The target was a mitochondrial import inner membrane translocase subunit from Tetranychidae, possibly a single domain of it.

Target sequence: MAEQLNQFQKTELMDKLKQEIAMENFKELIRQMSEKCYKKCVSKPGAKLDSSETKCLNFCVDNYMDAWTKISRAYGSRIQRDA

Starting binder: NKSSFEMLGEMFEIMLKILDLLAKVAERKGMTVEEFTEMPNEDFQAITKAADDVVDAIATGDDDKIDEAWDKADDTVDELVEAKKN

Co-folded model of the target and the binder:
Amino acid sequence: MAEQLNQFQKTELMDKLKQEIAMENFKELIRQMSEKCYKKCVSKPGAKLDSSETKCLNFCVDNYMDAWTKISRAYGSRIQRDA
Amino acid sequence: NKSSFEMLGEMFEIMLKILDLLAKVAERKGMTVEEFTEMPNEDFQAITKAADDVVDAIATGDDDKIDEAWDKADDTVDELVEAKKN
Repeated sequence: MAEQLNQFQKTELMDKLKQEIAMENFKELIRQMSEKCYKKCVSKPGAKLDSSETKCLNFCVDNYMDAWTKISRAYGSRIQRDA
Repeated sequence: NKSSFEMLGEMFEIMLKILDLLAKVAERKGMTVEEFTEMPNEDFQAITKAADDVVDAIATGDDDKIDEAWDKADDTVDELVEAKKN
């Protein structure tokens, strides 16, 4: 049995780990954004979404993602400057 | 219980719409995997909270509240970055 991973095996393992971490953070973002926008846009649970609720959800999601993206990019830029 | 089941179905439909919007935003913004993988969960939570507050401020339509929310978000980023400098 190889007791040491070769370079290609270590690189592949790190890529898979990065993908799993990204998936967990992504799912958490989806959950929080869905809960926020649902509470803001849907007044009667159980009913089918109408066109006004759908427009509200689209607007809420777009603003949420735009804000999240801008804030996360500021974080990344400032971390990189101090590297 | 039927009420809980119906809410799960609604959240699933919302998640599908959110995934579609995320694909469009990711294409437009050029998002990288590092924005999701190199960020500790604590920092991820703080950034998400700041975005949540900006969305609340936008919903008010009050420019002063929107500016305040963005100022707070900037302060949050500074605090997170400063904590990394030990």

All structures and effects on binding described here were computational predictions, not measurements.

## Variant 1

E35N/T37I/W70Y was predicted to bind better than the starting design and became the parent. Binder N35 gave up a salt bridge to target R73, position 37 moved from target K18 and A22 to Q19, and the smaller Y70 ring still lay against target A67, K70 and I71. No single change could be credited.

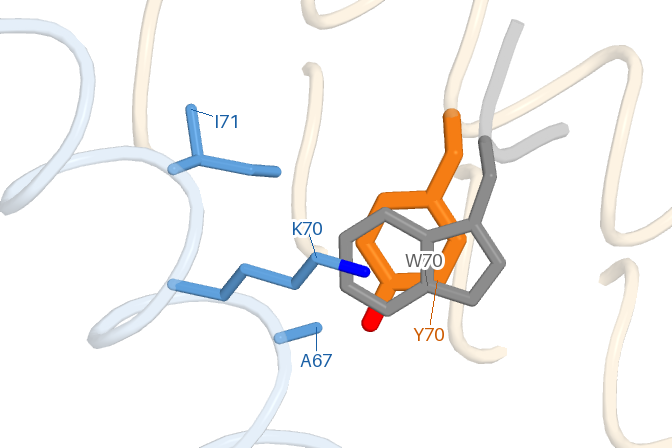
W70Y, with the old side chain gray, the new one orange, and target A67, K70 and I71 blue. Throughout, dashed lines are the polar contacts of just the one model drawn; the text counts only contacts that most of the models share.

## Variant 2

K29H/M31I was modelled to be about as good a binder as the parent, which stayed. H29 still touched target D66 but lacked lysine's salt bridge, while I31 kept target F26, M65 and W68 and lost L29. The surviving hydrophobic packing may have sufficed.

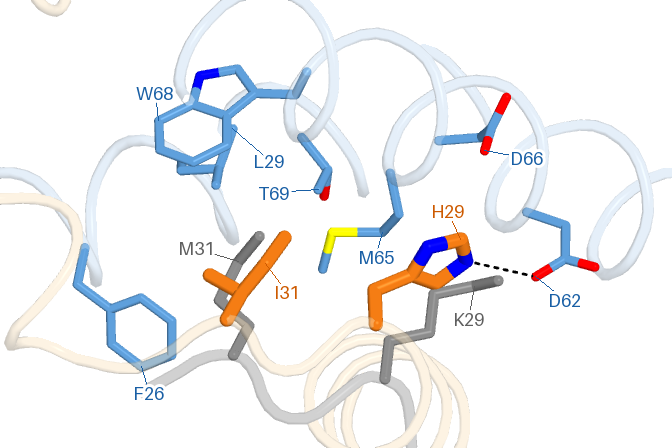
K29H/M31I near target F26, L29, M65, D66 and W68.

## Variant 3

The prediction for M15L/E38K/Y70W was affinity-neutral, so the parent stood. Reversing the charge at binder position 38 removed a salt bridge to target K18, and position 15 only grazed the target before and after. Tryptophan at 70 had the same neighbours as tyrosine, suggesting that either ring fitted.

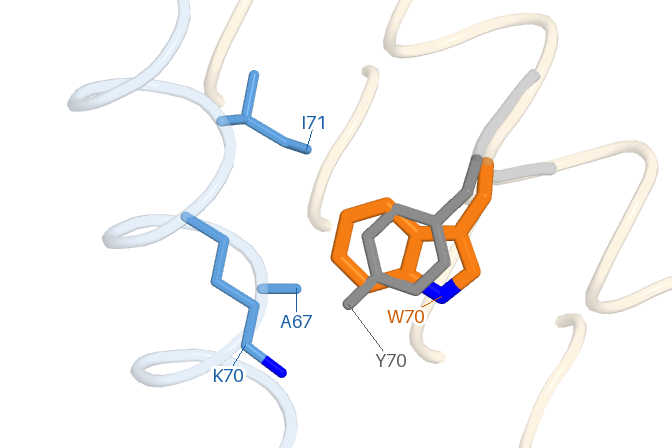
Y70W beside target A67, K70 and I71.

## Variant 4

In predicted binding, T48I/D56Q was inferior to the parent and was dropped. Lacking threonine's hydroxyl, I48 lost the hydrogen bond to target W68, along with packing against Y64 and W68. Neutral Q56 lost the salt bridge to target K36. Either change could have been responsible.

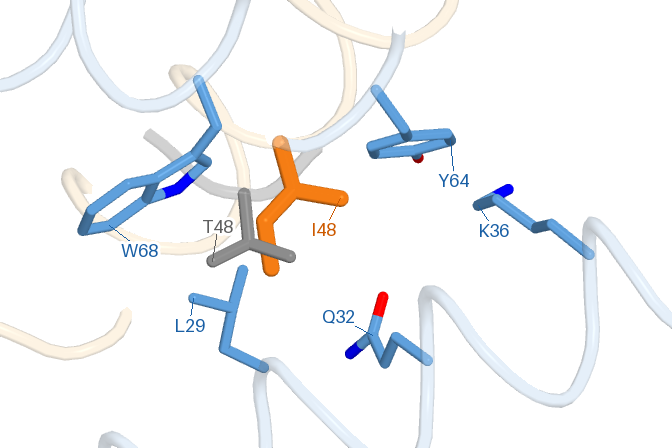
T48I among target L29, Q32, Y64 and W68.

## Variant 5

A26N/F44E was computed to be a far worse binder than the parent and was discarded. Binder A26 had touched target M65, and F44 had rested against target N25, E28, L29 and W68. The variant could not be placed reliably, but a carboxylate plausibly suited neither that hydrophobic patch nor the acidic E28.

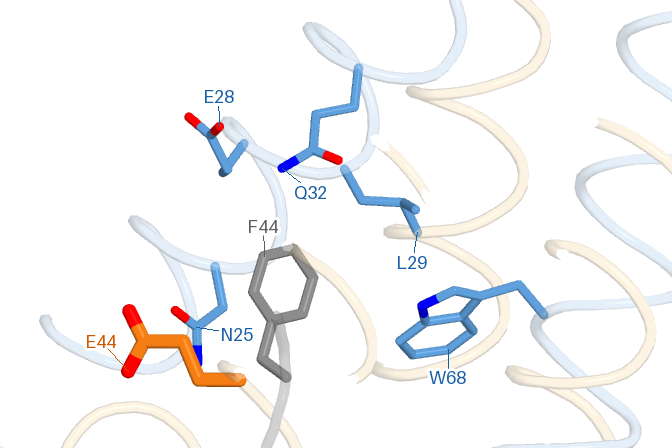
F44E laid onto the parent's pose, near target N25, E28, L29 and W68.

## Variant 6

D52L/D56N was predicted to be strongly affinity-reducing and was rejected. Both binder aspartates had formed salt bridges with target K36, and D52 had also touched target Y64. The variant's placement was uncertain, so the loss of both charge partners for K36 was only a likely explanation.

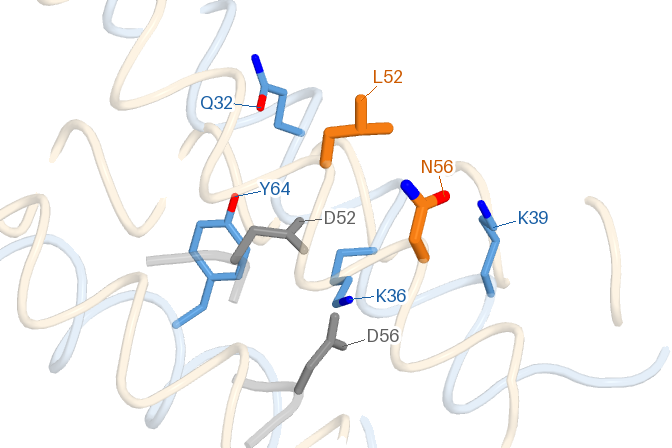
D52L/D56N laid onto the parent's pose, near target K36 and Y64.

## Variant 7

P40A/F44L made the binder far superior in predicted binding, and this variant became the parent. Position 40 remained marginal, and L44 kept only target N25, losing E28, L29 and W68. These local contacts did not explain the gain.

The binder also shifted on the target. Its first helix left the region around target Y38 and P45, bringing binder M11 and M15 against target L29 and W68. A smaller, still nonpolar residue at 44 may have made room, though removing proline could also have altered the backbone.

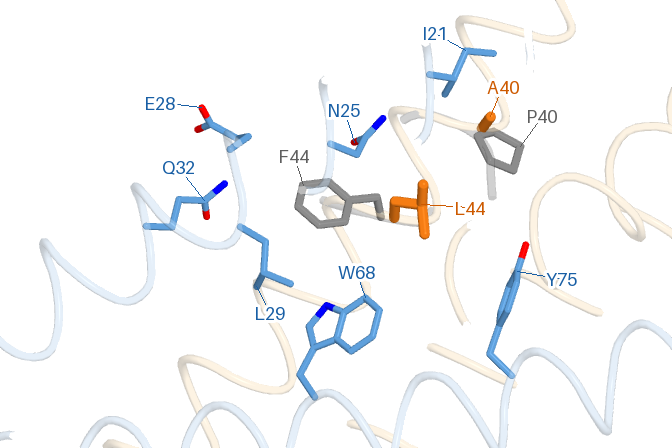
P40A/F44L with target I21, N25, L29 and W68.

## Variant 8

M11I/F12I was expected to bind about as well as the parent and was not kept. I11 retained target L29, M65 and W68 and added F26, while I12 held F26 but lost A22 and M23. Branched aliphatic side chains apparently covered this nonpolar surface adequately.

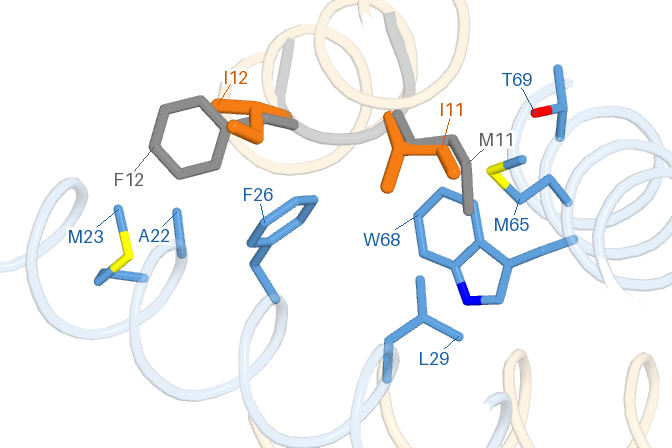
M11I/F12I against target A22, M23, F26, L29, M65 and W68.

## Variant 9

The computed effect of D20Q/V81M was affinity-neutral, leaving the parent in place. Q20 lost a salt bridge to target K18, whereas the longer M81 reached target Y75 and D82 as well as R78 and I79. The effects may have cancelled, or both been small.

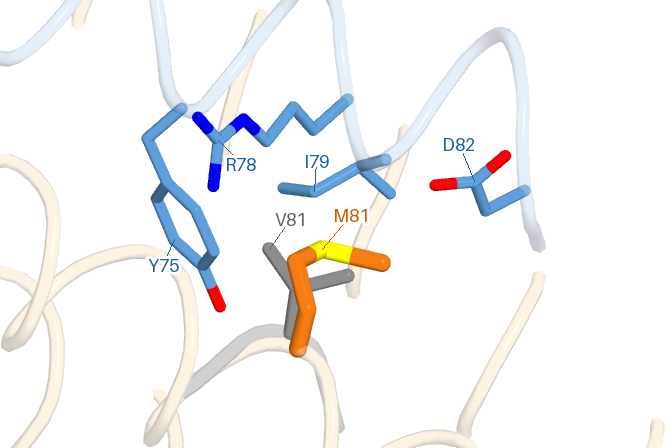
V81M beside target Y75, R78, I79 and D82.

## Variant 10

I14N/L21A/R28E left predicted binding on par with the parent and was set aside. N14 traded packing along target W68, T69, S72 and R73 for a hydrogen bond to S72, perhaps compensating. A21 kept target I79 but lost G76 and Q80, and binder position 28 remained peripheral.

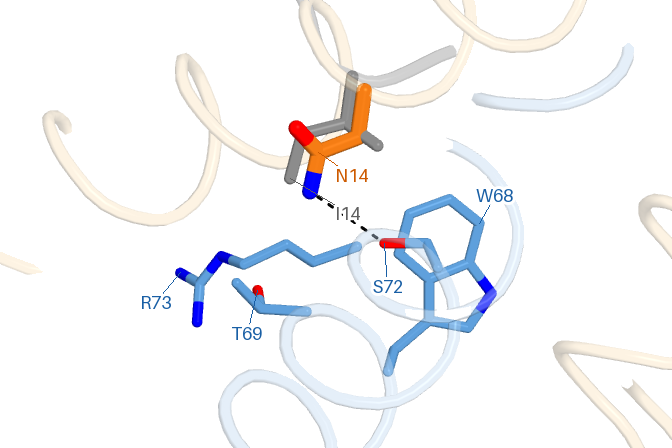
I14N near target W68, T69, S72 and R73.

## Variant 11

V55I/Y70F/L80D was modelled as a worse binder than the parent and was dropped. I55 added target K36, K40 and N63 to its Y64 contact, but F70 lost target I71 and only skimmed A67. D80 put a charge against target Y75 where leucine had been. Crowding, looser ring packing or the cost of shielding that charge from water could each have contributed.

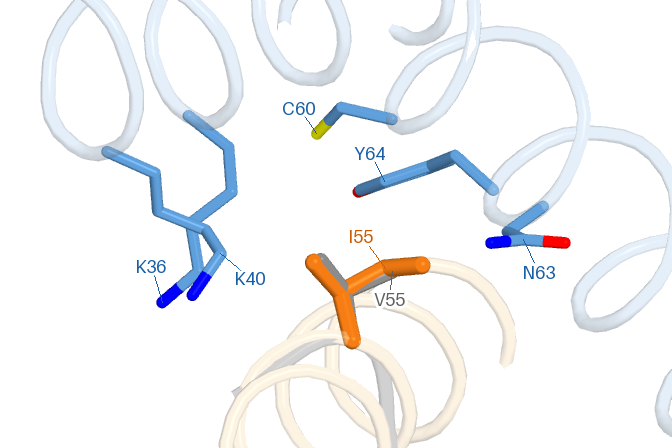
V55I among target K36, K40, N63 and Y64.

## Variant 12

I14V/D20E/Q45Y was predicted to be affinity-neutral, and the parent remained. V14 kept most of isoleucine's packing, losing target T69. E20 lost the salt bridge to target K18 and Y45 the hydrogen bond to target Q32, suggesting that neither link was essential.

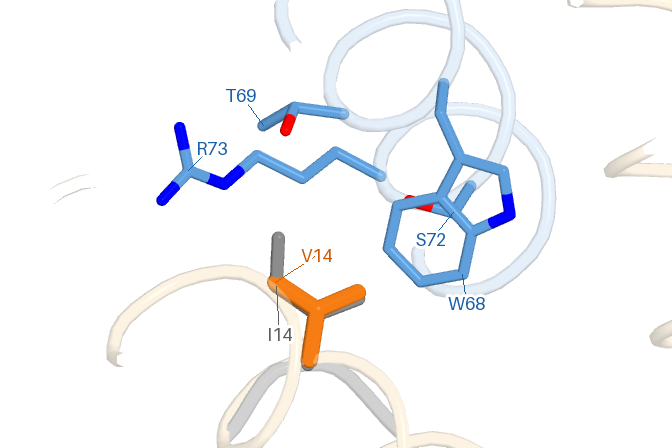
I14V alongside target W68, T69, S72 and R73.

## Variant 13

In modelled binding, M11F/L16D/N41D was level with the parent and was not adopted. F11 lay against target F26, L29 and W68, another hydrophobic residue that seemed to fit there. D16 lost leucine's contacts with target Q19 and A22, while D41 preserved the hydrogen bond to target N25.

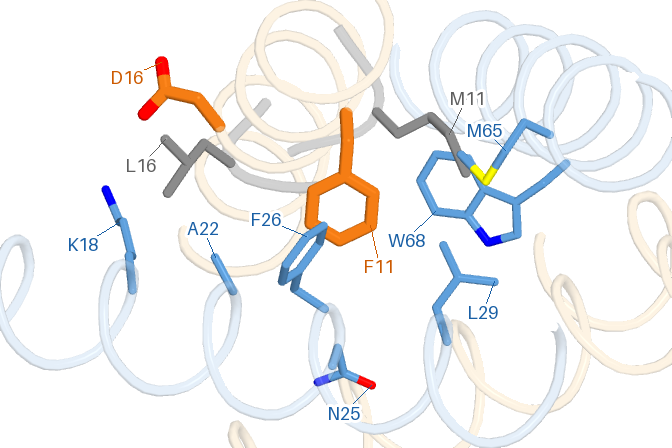
M11F/L16D with target A22, F26, L29 and W68.

## Variant 14

L16Q/A23V/D52S was computed to bind about as well as the parent, which was retained. Q16 replaced packing with a hydrogen bond to target Q19, and V23 settled against target M14 and K18. S52 exchanged the salt bridge to target K36 for a hydrogen bond, and still touched target Y64 without hydrogen bonding to it.

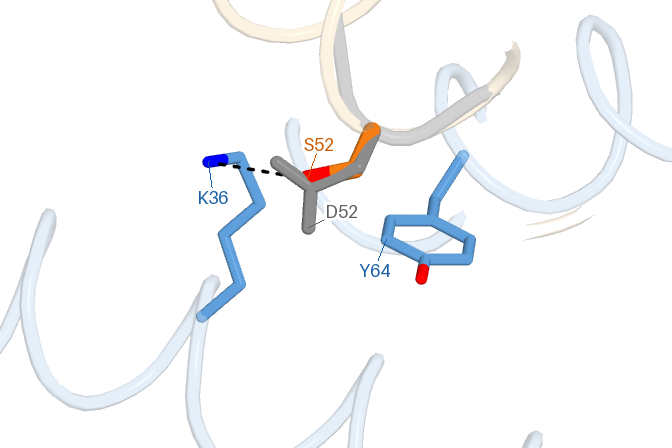
D52S beside target K36 and Y64.

## Variant 15

The prediction for A23V/D52S was also affinity-neutral, and the parent stayed. Both residues repeated their contacts from the previous variant, implying that L16Q had mattered little. A small polar residue seemed acceptable at binder position 52, at least with D56 still present.

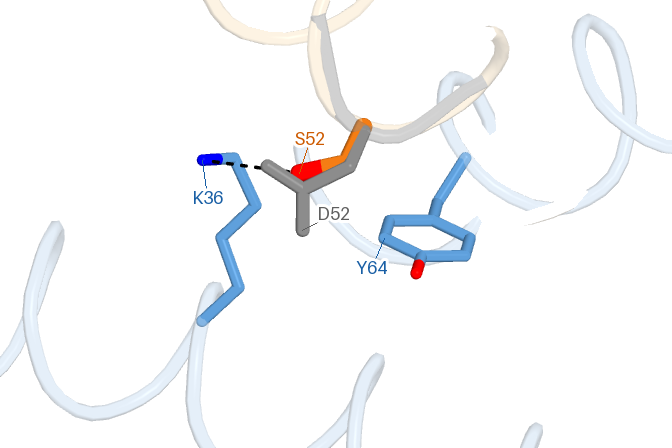
D52S with target K36 and Y64.

## Variant 16

E10R/R28K left expected binding comparable to the parent's and was not kept. R10 replaced a salt bridge to target R73 with a nearby like charge, while K28, like arginine, only brushed target A83. The contacts did not explain why the apparent repulsion was tolerated.

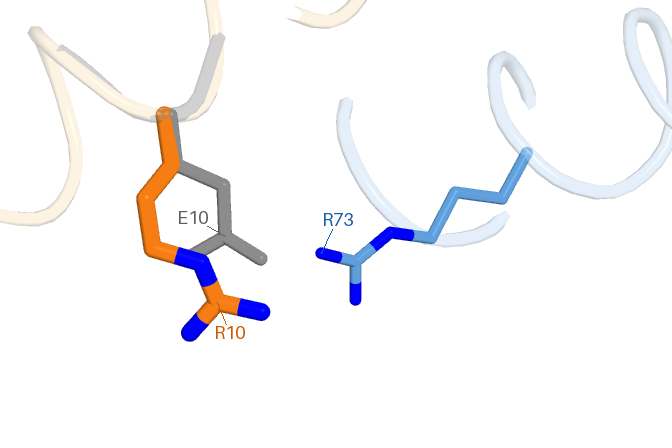
E10R next to target R73.

## Variant 17

R28M/A59E/D78E was modelled as a similarly good binder, so the parent stood. E59 gained a salt bridge to target K40, E78 preserved one to target R78, and M28 stayed marginal. The new ion pair may have merely repaid the cost of displacing water.

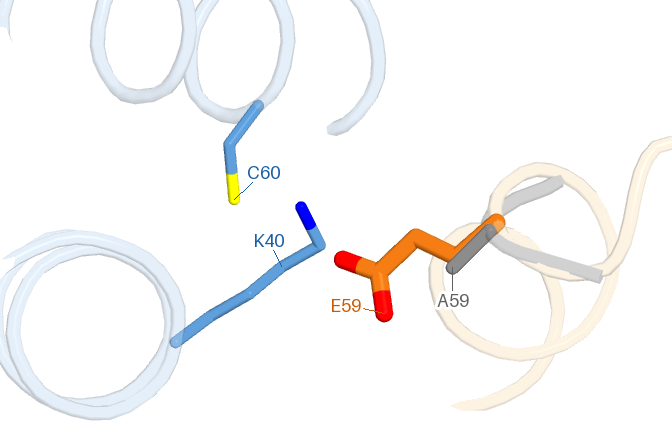
A59E near target K40 and C60.

## Variant 18

A50L/V77M was computed to be affinity-neutral and was not adopted. L50 touched target I71 as alanine had, while M77 kept target Y75 and exchanged R78 for I71 and A74. The extra bulk apparently fitted without helping.

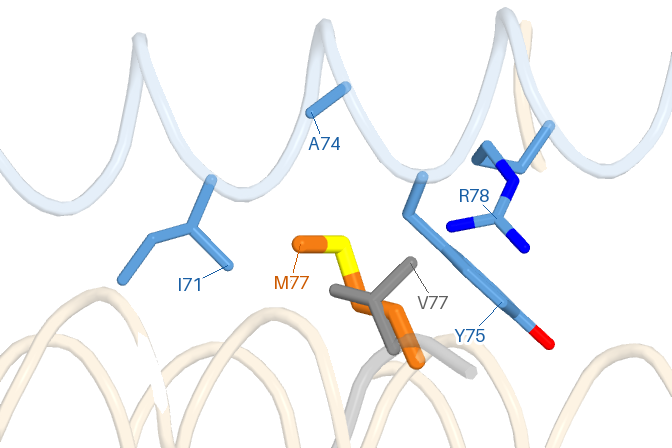
V77M among target I71, A74, Y75 and R78.

## The resulting design

The best design was variant 7, carrying E35N/T37I/P40A/F44L/W70Y. It had a confidently modelled interface and was predicted to bind far better than the starting design.

Final binder: NKSSFEMLGEMFEIMLKILDLLAKVAERKGMTVENFIEMANEDLQAITKAADDVVDAIATGDDDKIDEAYDKADDTVDELVEAKKN

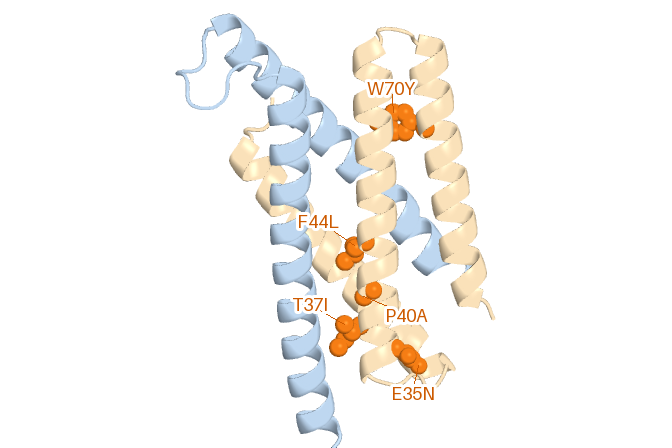
The final complex, with the target pale blue, the binder pale orange, and side chains that differ from the start as orange spheres.

## What the target wanted

The predictions favored hydrophobic cover for target F26, L29, M65 and W68, supplied by binder positions 8, 11, 12 and 15. Methionine, isoleucine and phenylalanine all fitted at 11. This arrangement appeared when A40 and L44 were introduced together. Binder I47, A51, V55, Y70 and L80 extended the packing across target Y64, A67, I71 and Y75.

They also favored keeping binder T48, hydrogen bonded to target W68, and acidic D56 facing target K36 and K40, with aspartate or serine at binder position 52. Salt bridges from binder positions 10, 20 and 59 seemed optional, and larger side chains at 50, 77 and 81 brought no evident gain.

The predictions argued against acidic residues at binder positions 44 and 80, losing the hydroxyl at 48, and neutralizing D56, especially together with D52. Each warning came from combined changes, so the blame on any one position remained an inference.